Student: The target is an Lrp/AsnC family transcriptional regulator: MAEDKTSELTDFETGLLGWLCENNFHTEPWSTQKAAKQFKVKEEDIYEAVAALTRKVPQRIQVFYKNGALHIAAD

The starting nanobody, numbered sequentially along its chain, is: QVQLQESGGGLVQPGGSLRLSCAASGFKFHLSTMSWVRQAPGEGREWVSYIINFVDNIYYADSVKGRFTIARDNVKNTLYLLMDSLKSDDTAVYYCARTEEPTEDDPSGRGKIVWGQGTQVTVSS

Computed backbone of the complex, before any changes:
């Protein structure tokens, strides 16, 4: 199936995806600490949510390495 | 404190194989972004491969695609580089490297890279 699985996202995953869409992390280095503070969660929770987004909505999220820095971005 | 220790280098004939290891400590290995980087004599450093561990995103430089494999063991906190079909052009010191992320305390900082001491790989007939 080529359909995205947005309806399977948790409330936290949905919120994280929306936050990624509102921020320009394509050009700014990713900070897990910043994301964890934003959502008041542990850093591990952020990594787990990003991993879940890459499985559930791979067409919506990019995780890549550029100019010596990690980027996690969404459109 | 982050520590990286490479091993497994040596002298090998063209066409041979080696497995490099990087023992890591002082950080959450299974969530890390890590690289193998090599430097030949008189040359700059070349990113050979990296892994974004928490999502299993892997990159290889064109010069090593199909011959090198990056791997990890999250129980042993060890990064590997499996090198097959070695050529003289692969002769270099190979470094394990870890990228740090910006923090609120250093928001202007680009991710720092922590380097191991390196392990020598020499491919000669």
């Amino acid at each position: 199936m080529a359909e995205d699985k947005t309806s399977e996202l948790t409330d936290f995953e949905t919120g994280l995806l929306g936050w990624l869409c509102e921020n320009n992390f394509h050009t700014e280095p990713w900070s897990t600490q910043k994301a964890a503070k934003q959502f008041k969660v542990k850093e591990e929770d952020i990594y787990e949510a990003v991993a879940a987004l890459t499985r559930k909505v791979p067409q919506r999220i990019q995780v890549f390495y550029k100019n010596g820095a990690l980027h996690i971005a969404a459109d | 404190q982050v520590q990286l220790q490479e091993s497994g280098g040596g002298l090998v004939q063209p066409g041979g194989s080696l497995r490099l290891s990087c023992a890591a400590s002082g950080f959450k290995f299974h969530l890390s972004t890590m690289s193998w980087v090599r430097q030949a004599p008189g040359e700059g450093r070349e990113w050979v491969s990296y892994i974004i561990n928490f999502v299993d995103n892997i990159y290889y430089a064109d010069s090593v695609k199909g011959r090198f494999t990056i791997a990890r063991d999250n129980v042993k906190n060890t990064l590997y580089l499996l090198m097959d079909s070695l050529k003289s052009d692969d002769t270099a010191v190979y470094y394990c490297a870890r990228t740090e992320e910006p923090t609120e305390d250093d928001p202007s900082g680009r991710g720092k890279i922590v380097w191991g001491q390196g392990t020598q790989v020499t491919v000669s007939s």

Tutor: All structures and binding changes here are computed, not measured, and reflect how a structure prediction model rates each variant's interface.

Student: What does T99H+E104D do to the nanobody?

Tutor: The modelled interface improves, and this design becomes the baseline. Both positions are in CDR3. Histidine, like threonine, hydrogen-bonds to and rests against target Y65. The shorter aspartate keeps glutamate's salt bridge to target K37 and its backbone hydrogen bond to target Q33. Elsewhere, binder F54 loses contact with target I72. These contacts don't explain the gain, and neither mutation can be credited alone.

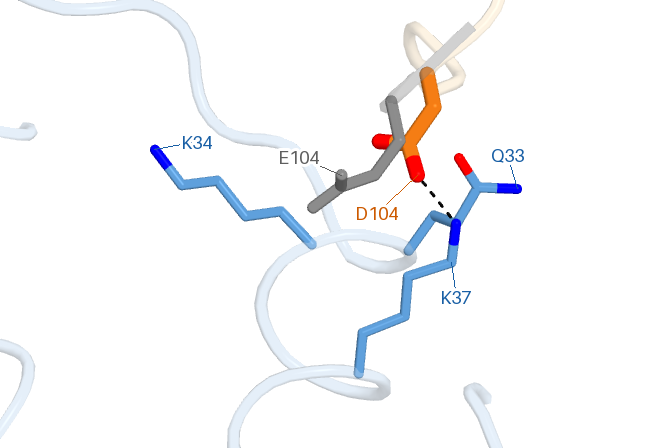
E104D beside target Q33, K34 and K37, with the old side chain gray, the new one orange and target residues blue. Only one of the repeated predictions is pictured each time, with dashes for its possible hydrogen bonds; the text follows the consensus of the predictions, so the two can differ.

Student: What about T33A, in CDR1?

Tutor: It ranks worse than the baseline, so threonine stays. Both side chains touch target Y65, but alanine lacks threonine's hydroxyl and extra carbon, and may fit less snugly against the ring.

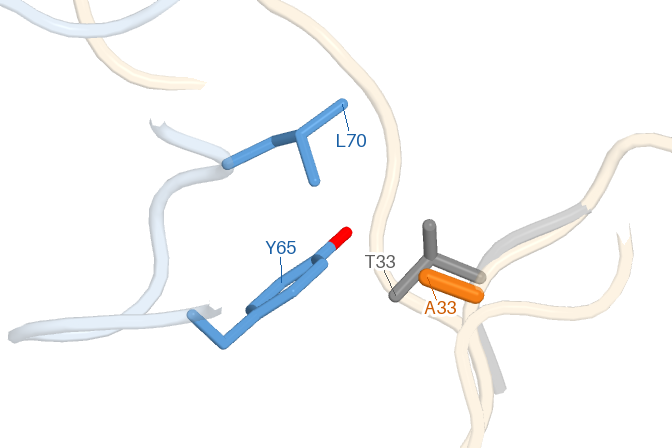
T33A with target Y65 and L70.

Student: And I113T, in CDR3?

Tutor: This is a better predicted binder and becomes the baseline. Neither residue makes a lasting contact with the target, so the effect is probably indirect. Binder E101 gains contact with target L70 while binder R110 loses contact with target P29, which suggests that the loop settles differently.

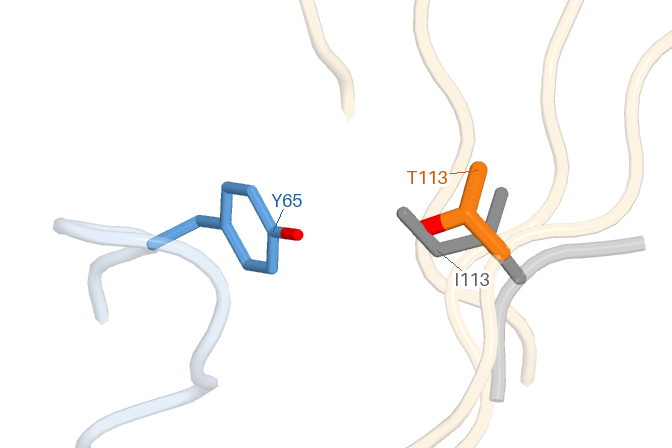
I113T with target Y65.

Student: How does D104N fare?

Tutor: It scores about level with the baseline, and aspartate stays. The neutral amide still lies against target Q33 and the backbone hydrogen bond survives, but the packing and salt bridge with target K37 disappear. That charge pair seems dispensable.

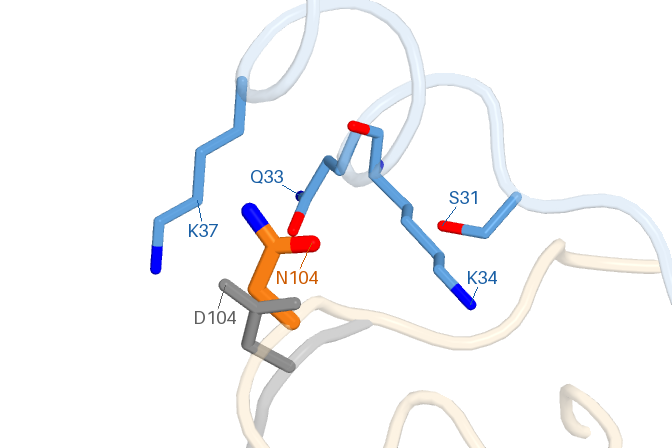
D104N near target S31, Q33, K34 and K37.

Student: What happens with E101S+R110Y, both in CDR3?

Tutor: The design is far less likely to bind, by the model. In the baseline, binder E101 hydrogen-bonds to the backbone and side chain of target T32 and to target Y47, and touches target L70. Binder R110 hydrogen-bonds to the backbone of target N67. The variant cannot be placed reliably. Serine may be too short for glutamate's bonds, but either mutation could be responsible.

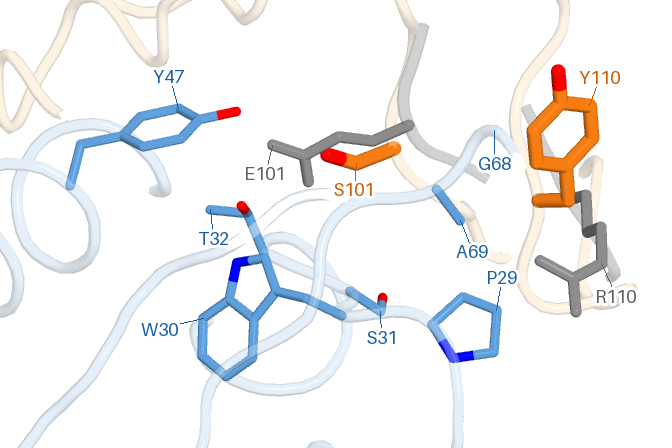
E101S+R110Y among target P29, T32, Y47, G68 and A69.

Student: What does I52D do in CDR2?

Tutor: It ranks far worse. Isoleucine sits against target V63, F64 and L70, a hydrophobic patch, and with aspartate the model finds no convincing arrangement. Burying a carboxylate there would probably strip away its water without offering a polar partner.

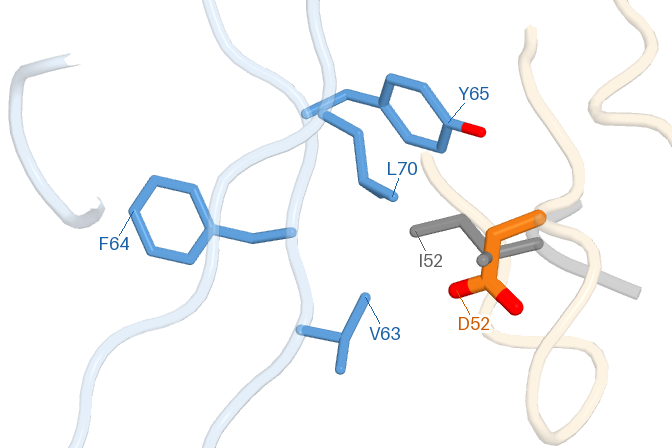
I52D facing target V63, F64 and L70.

Student: And Y50F+D104H?

Tutor: The modelled interface deteriorates sharply. In CDR2, phenylalanine still leans on target Y65 but lacks the hydroxyl that bonded to its backbone. Histidine hydrogen-bonds to target Q33, replacing the earlier backbone bond, and loses the salt bridge to target K37. Binder G111 gains a backbone bond with target G68, but binder H99 and P102 lose hydrogen bonds to target Y65 and S31, and binder E101 leaves target L70. CDR3 appears to shift, though the two mutations' effects can't be separated.

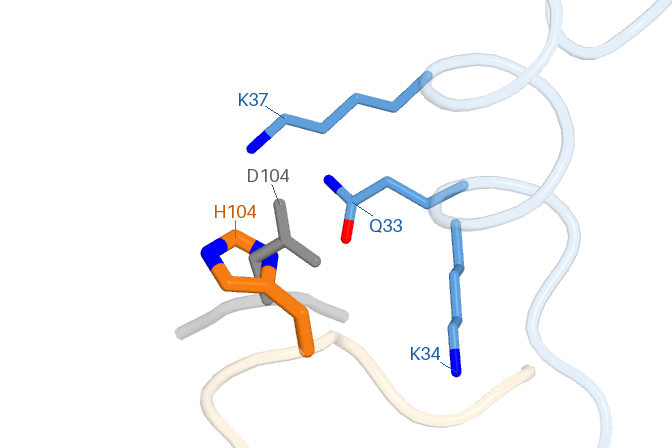
D104H with target Q33, K34 and K37.

Student: How about K28R, in CDR1?

Tutor: The ranking is essentially unchanged, so lysine stays. Its salt bridge to target E44 gives way to one between arginine and target E43. Neighboring acidic residues apparently offer a positive side chain comparable partners.

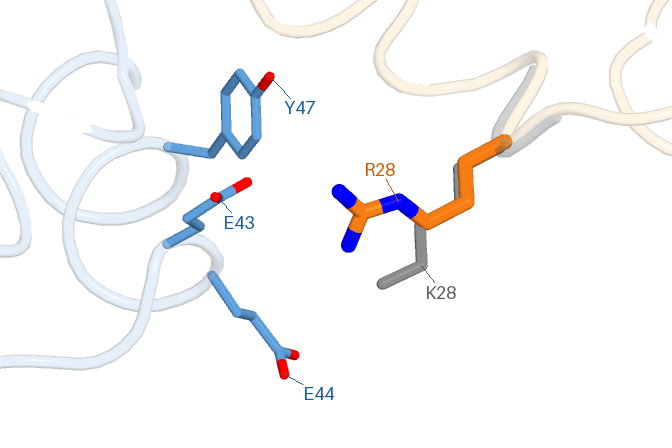
K28R near target E43, E44 and Y47.

Student: What comes of E101V?

Tutor: It scores far below the baseline. Valine only grazes target T32 and Y47, where glutamate makes hydrogen bonds, and no longer rests on target L70. As a lone mutation, it suggests that this site needs glutamate's reach, its hydrogen-bond acceptors, or both.

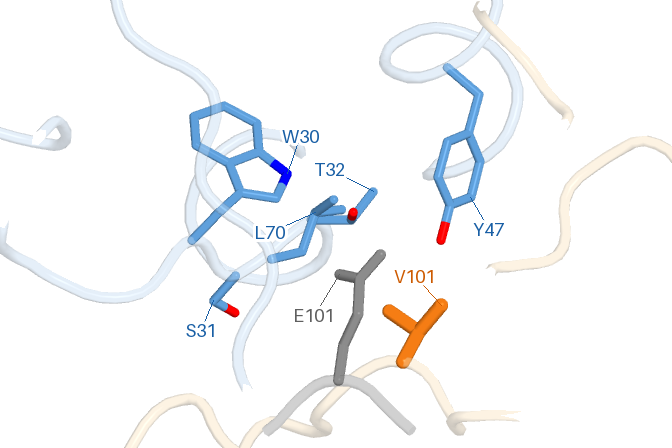
E101V with target T32, Y47 and L70.

Student: And N53I, in CDR2?

Tutor: By the model, this design is more likely to bind, and it becomes the baseline. Neither asparagine nor isoleucine consistently touches the target, so the contacts offer no explanation. The mutation might influence how the loop presents its neighbors, binder I52 and F54.

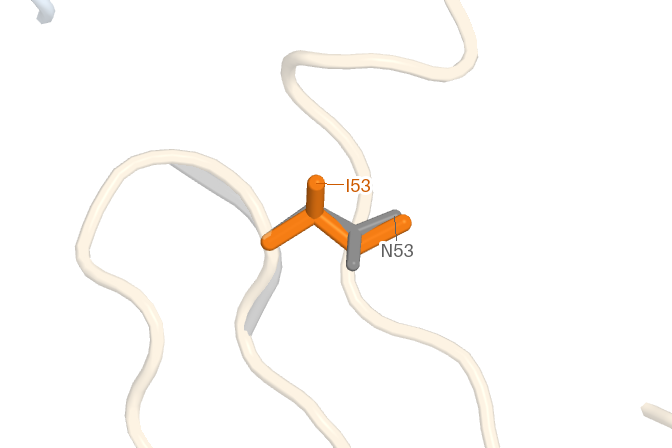
N53I, with no target residue close enough to draw.

Student: What does I52M+H99R give?

Tutor: A much poorer predicted binder, with no dependable placement on the target. Methionine is hydrophobic but more flexible than the branched isoleucine against target V63, F64 and L70. Arginine puts a long, charged chain where histidine packs and hydrogen-bonds with target Y65. Either could spoil the fit.

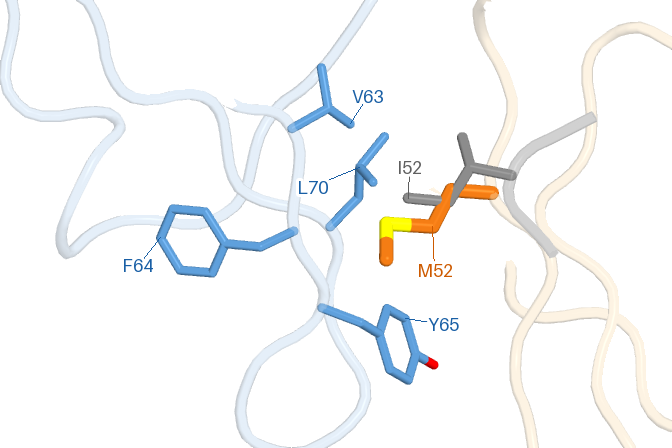
I52M beside target V63, F64, Y65 and L70.

Student: How does F54L do, in CDR2?

Tutor: It ranks far below the baseline. Phenylalanine lies against target Y47 and V50 on a helix, and with leucine the model cannot settle on a complex. Hydrophobic character alone seems insufficient, and the ring's broad, flat surface probably matters.

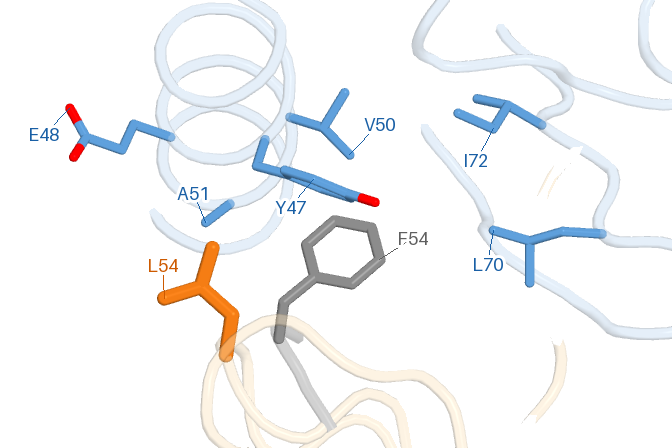
F54L with target Y47, V50, A51, L70 and I72.

Student: What about E101L+G109F, in CDR3?

Tutor: Binding is far less likely, by the model, and the variant's position is uncertain. Leucine cannot make glutamate's hydrogen bonds to target T32 and Y47. Glycine only brushes target P29, and a bulky replacement could crowd or stiffen the loop. The result agrees with E101V, though G109F may contribute.

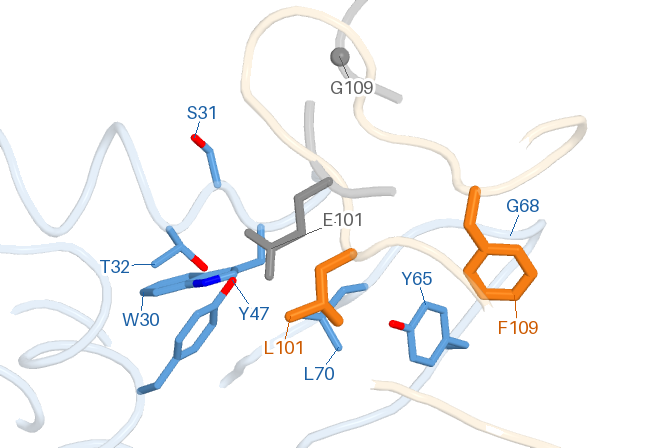
E101L+G109F among target T32, Y47, Y65, G68 and L70.

Student: And Y50R?

Tutor: It ranks about the same, and tyrosine is kept. Arginine lies against target Y65 as tyrosine does in this baseline. Its long chain and flat guanidinium group can plausibly stand in for an aromatic ring.

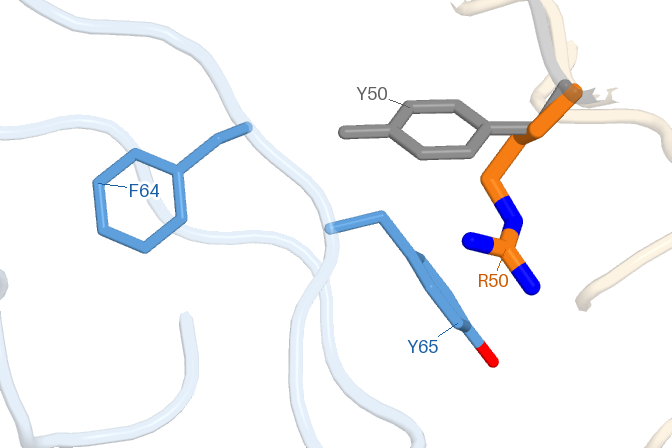
Y50R beside target F64 and Y65.

Student: What is the effect of E101M?

Tutor: The modelled interface deteriorates greatly. Methionine reaches target L70, but the hydrogen bonds to target T32 and Y47 are gone. Since it is about as long as glutamate, the missing ingredient appears to be the carboxylate.

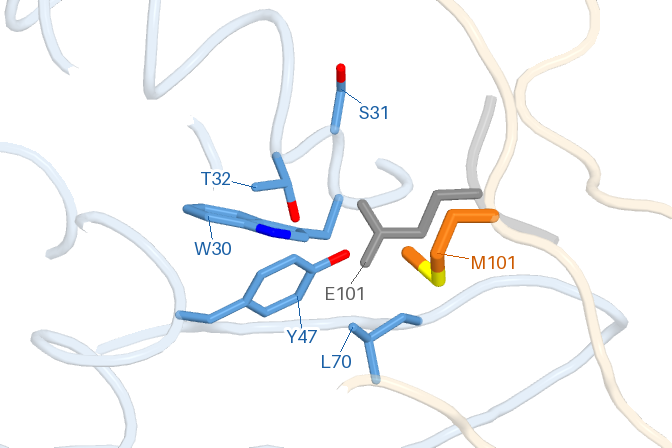
E101M near target T32, Y47 and L70.

Student: How does I52E compare?

Tutor: It scores far below the baseline. Isoleucine's packing against target V63, F64 and L70 gives way to a complex too uncertain to interpret. Glutamate's extra length over aspartate brings no rescue, consistent with this patch disfavoring a negative charge.

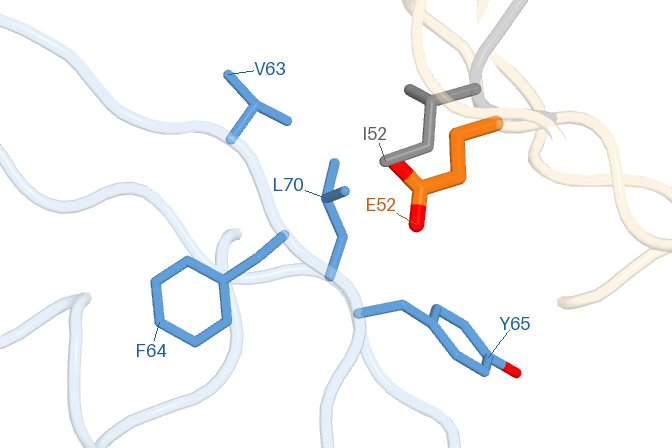
I52E facing target V63, F64 and L70.

Student: What happens with K28N+E101V?

Tutor: This is a far poorer predicted binder, and it has no trustworthy docked structure. Asparagine removes the charge that pairs with target E44, and valine removes the group that bonds to target T32 and Y47. E101V alone already causes a large drop, so the cost of K28N is unknown.

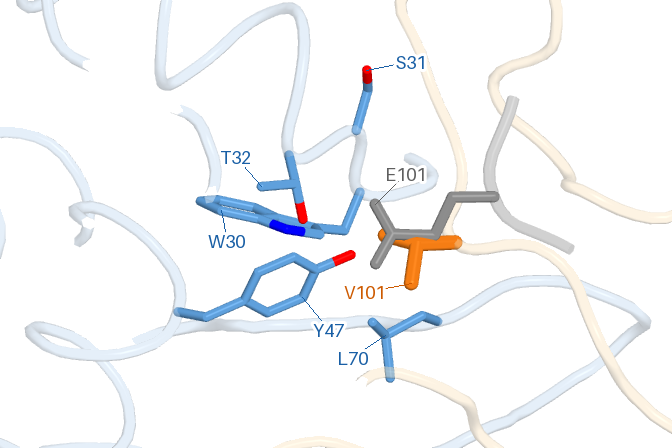
E101V, with the variant laid onto the earlier design's pose, near target T32, Y47 and L70.

Student: And F54L+D104Q?

Tutor: It ranks much worse, and the model is unsure where the nanobody sits. The design gives up both the ring against target Y47 and V50 and the charge facing target K37. F54L is the likelier cause, since it is damaging alone, whereas removing that charge with D104N changes little.

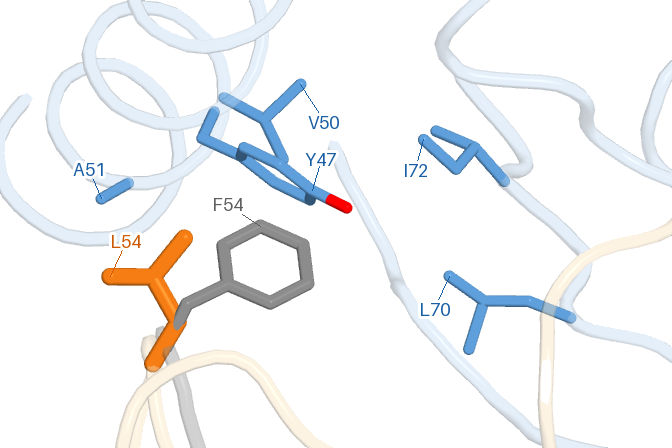
F54L beside target Y47, V50 and A51.

Student: What does F54V do?

Tutor: The modelled interface deteriorates severely. Valine still touches target Y47 but loses phenylalanine's contact with target V50. As with leucine, a smaller aliphatic side chain seems unable to cover this stretch of helix.

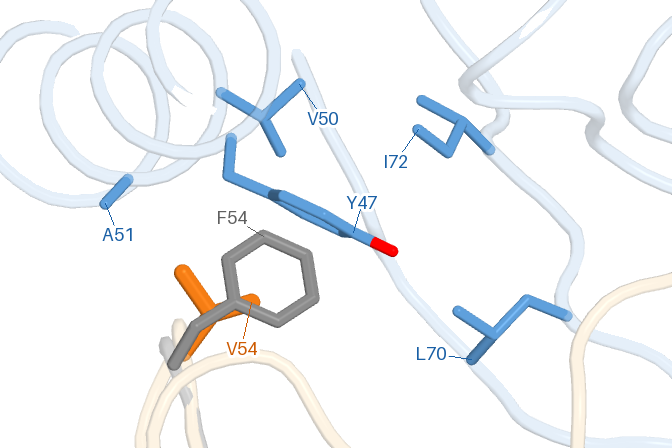
F54V with target Y47, V50, A51, L70 and I72.

Student: Which design is best overall?

Tutor: The one carrying N53I+T99H+E104D+I113T. It ranks far better than the start, and its interface is predicted with confidence. Its sequence is: QVQLQESGGGLVQPGGSLRLSCAASGFKFHLSTMSWVRQAPGEGREWVSYIIIFVDNIYYADSVKGRFTIARDNVKNTLYLLMDSLKSDDTAVYYCARHEEPTDDDPSGRGKTVWGQGTQVTVSS

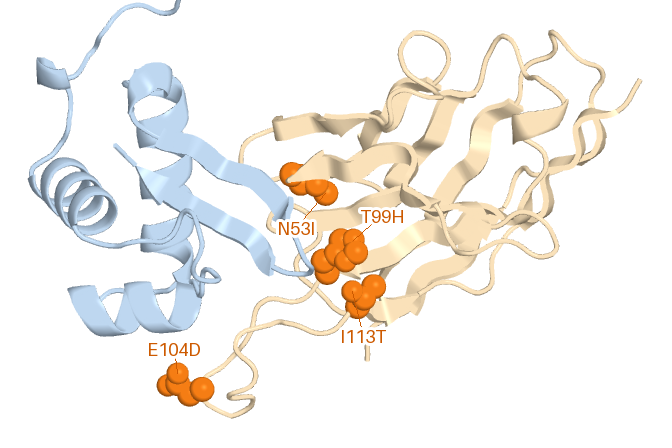
The whole final complex, with the target pale blue, the binder pale orange and side chains that differ from the start as orange spheres.

Student: So what does this target want from a binder?

Tutor: The predictions favor hydrophobic packing from CDR2 together with a polar anchor in CDR3. That means isoleucine at binder position 52 against target V63, F64 and L70, phenylalanine at binder position 54 across target Y47 and V50, and glutamate at binder position 101 to hydrogen-bond with target T32 and Y47.

Around target Y65, they favor threonine over alanine at binder position 33, accept tyrosine or arginine at 50, and retain a side chain that both packs and hydrogen-bonds at 99. Binder L31 and V55 add packing, and binder N57 bonds to the backbone of target V63, though no mutation probes them.

The salt bridges look more forgiving, as binder position 28 accepts lysine or arginine and 104 accepts aspartate or asparagine. Positions without direct contact also deserve attention, since the model prefers isoleucine at binder 53 and threonine at 113. What the predictions advise against in the binder is an acidic residue at 52, a smaller aliphatic one at 54, or a hydrophobic replacement for the carboxylate at 101.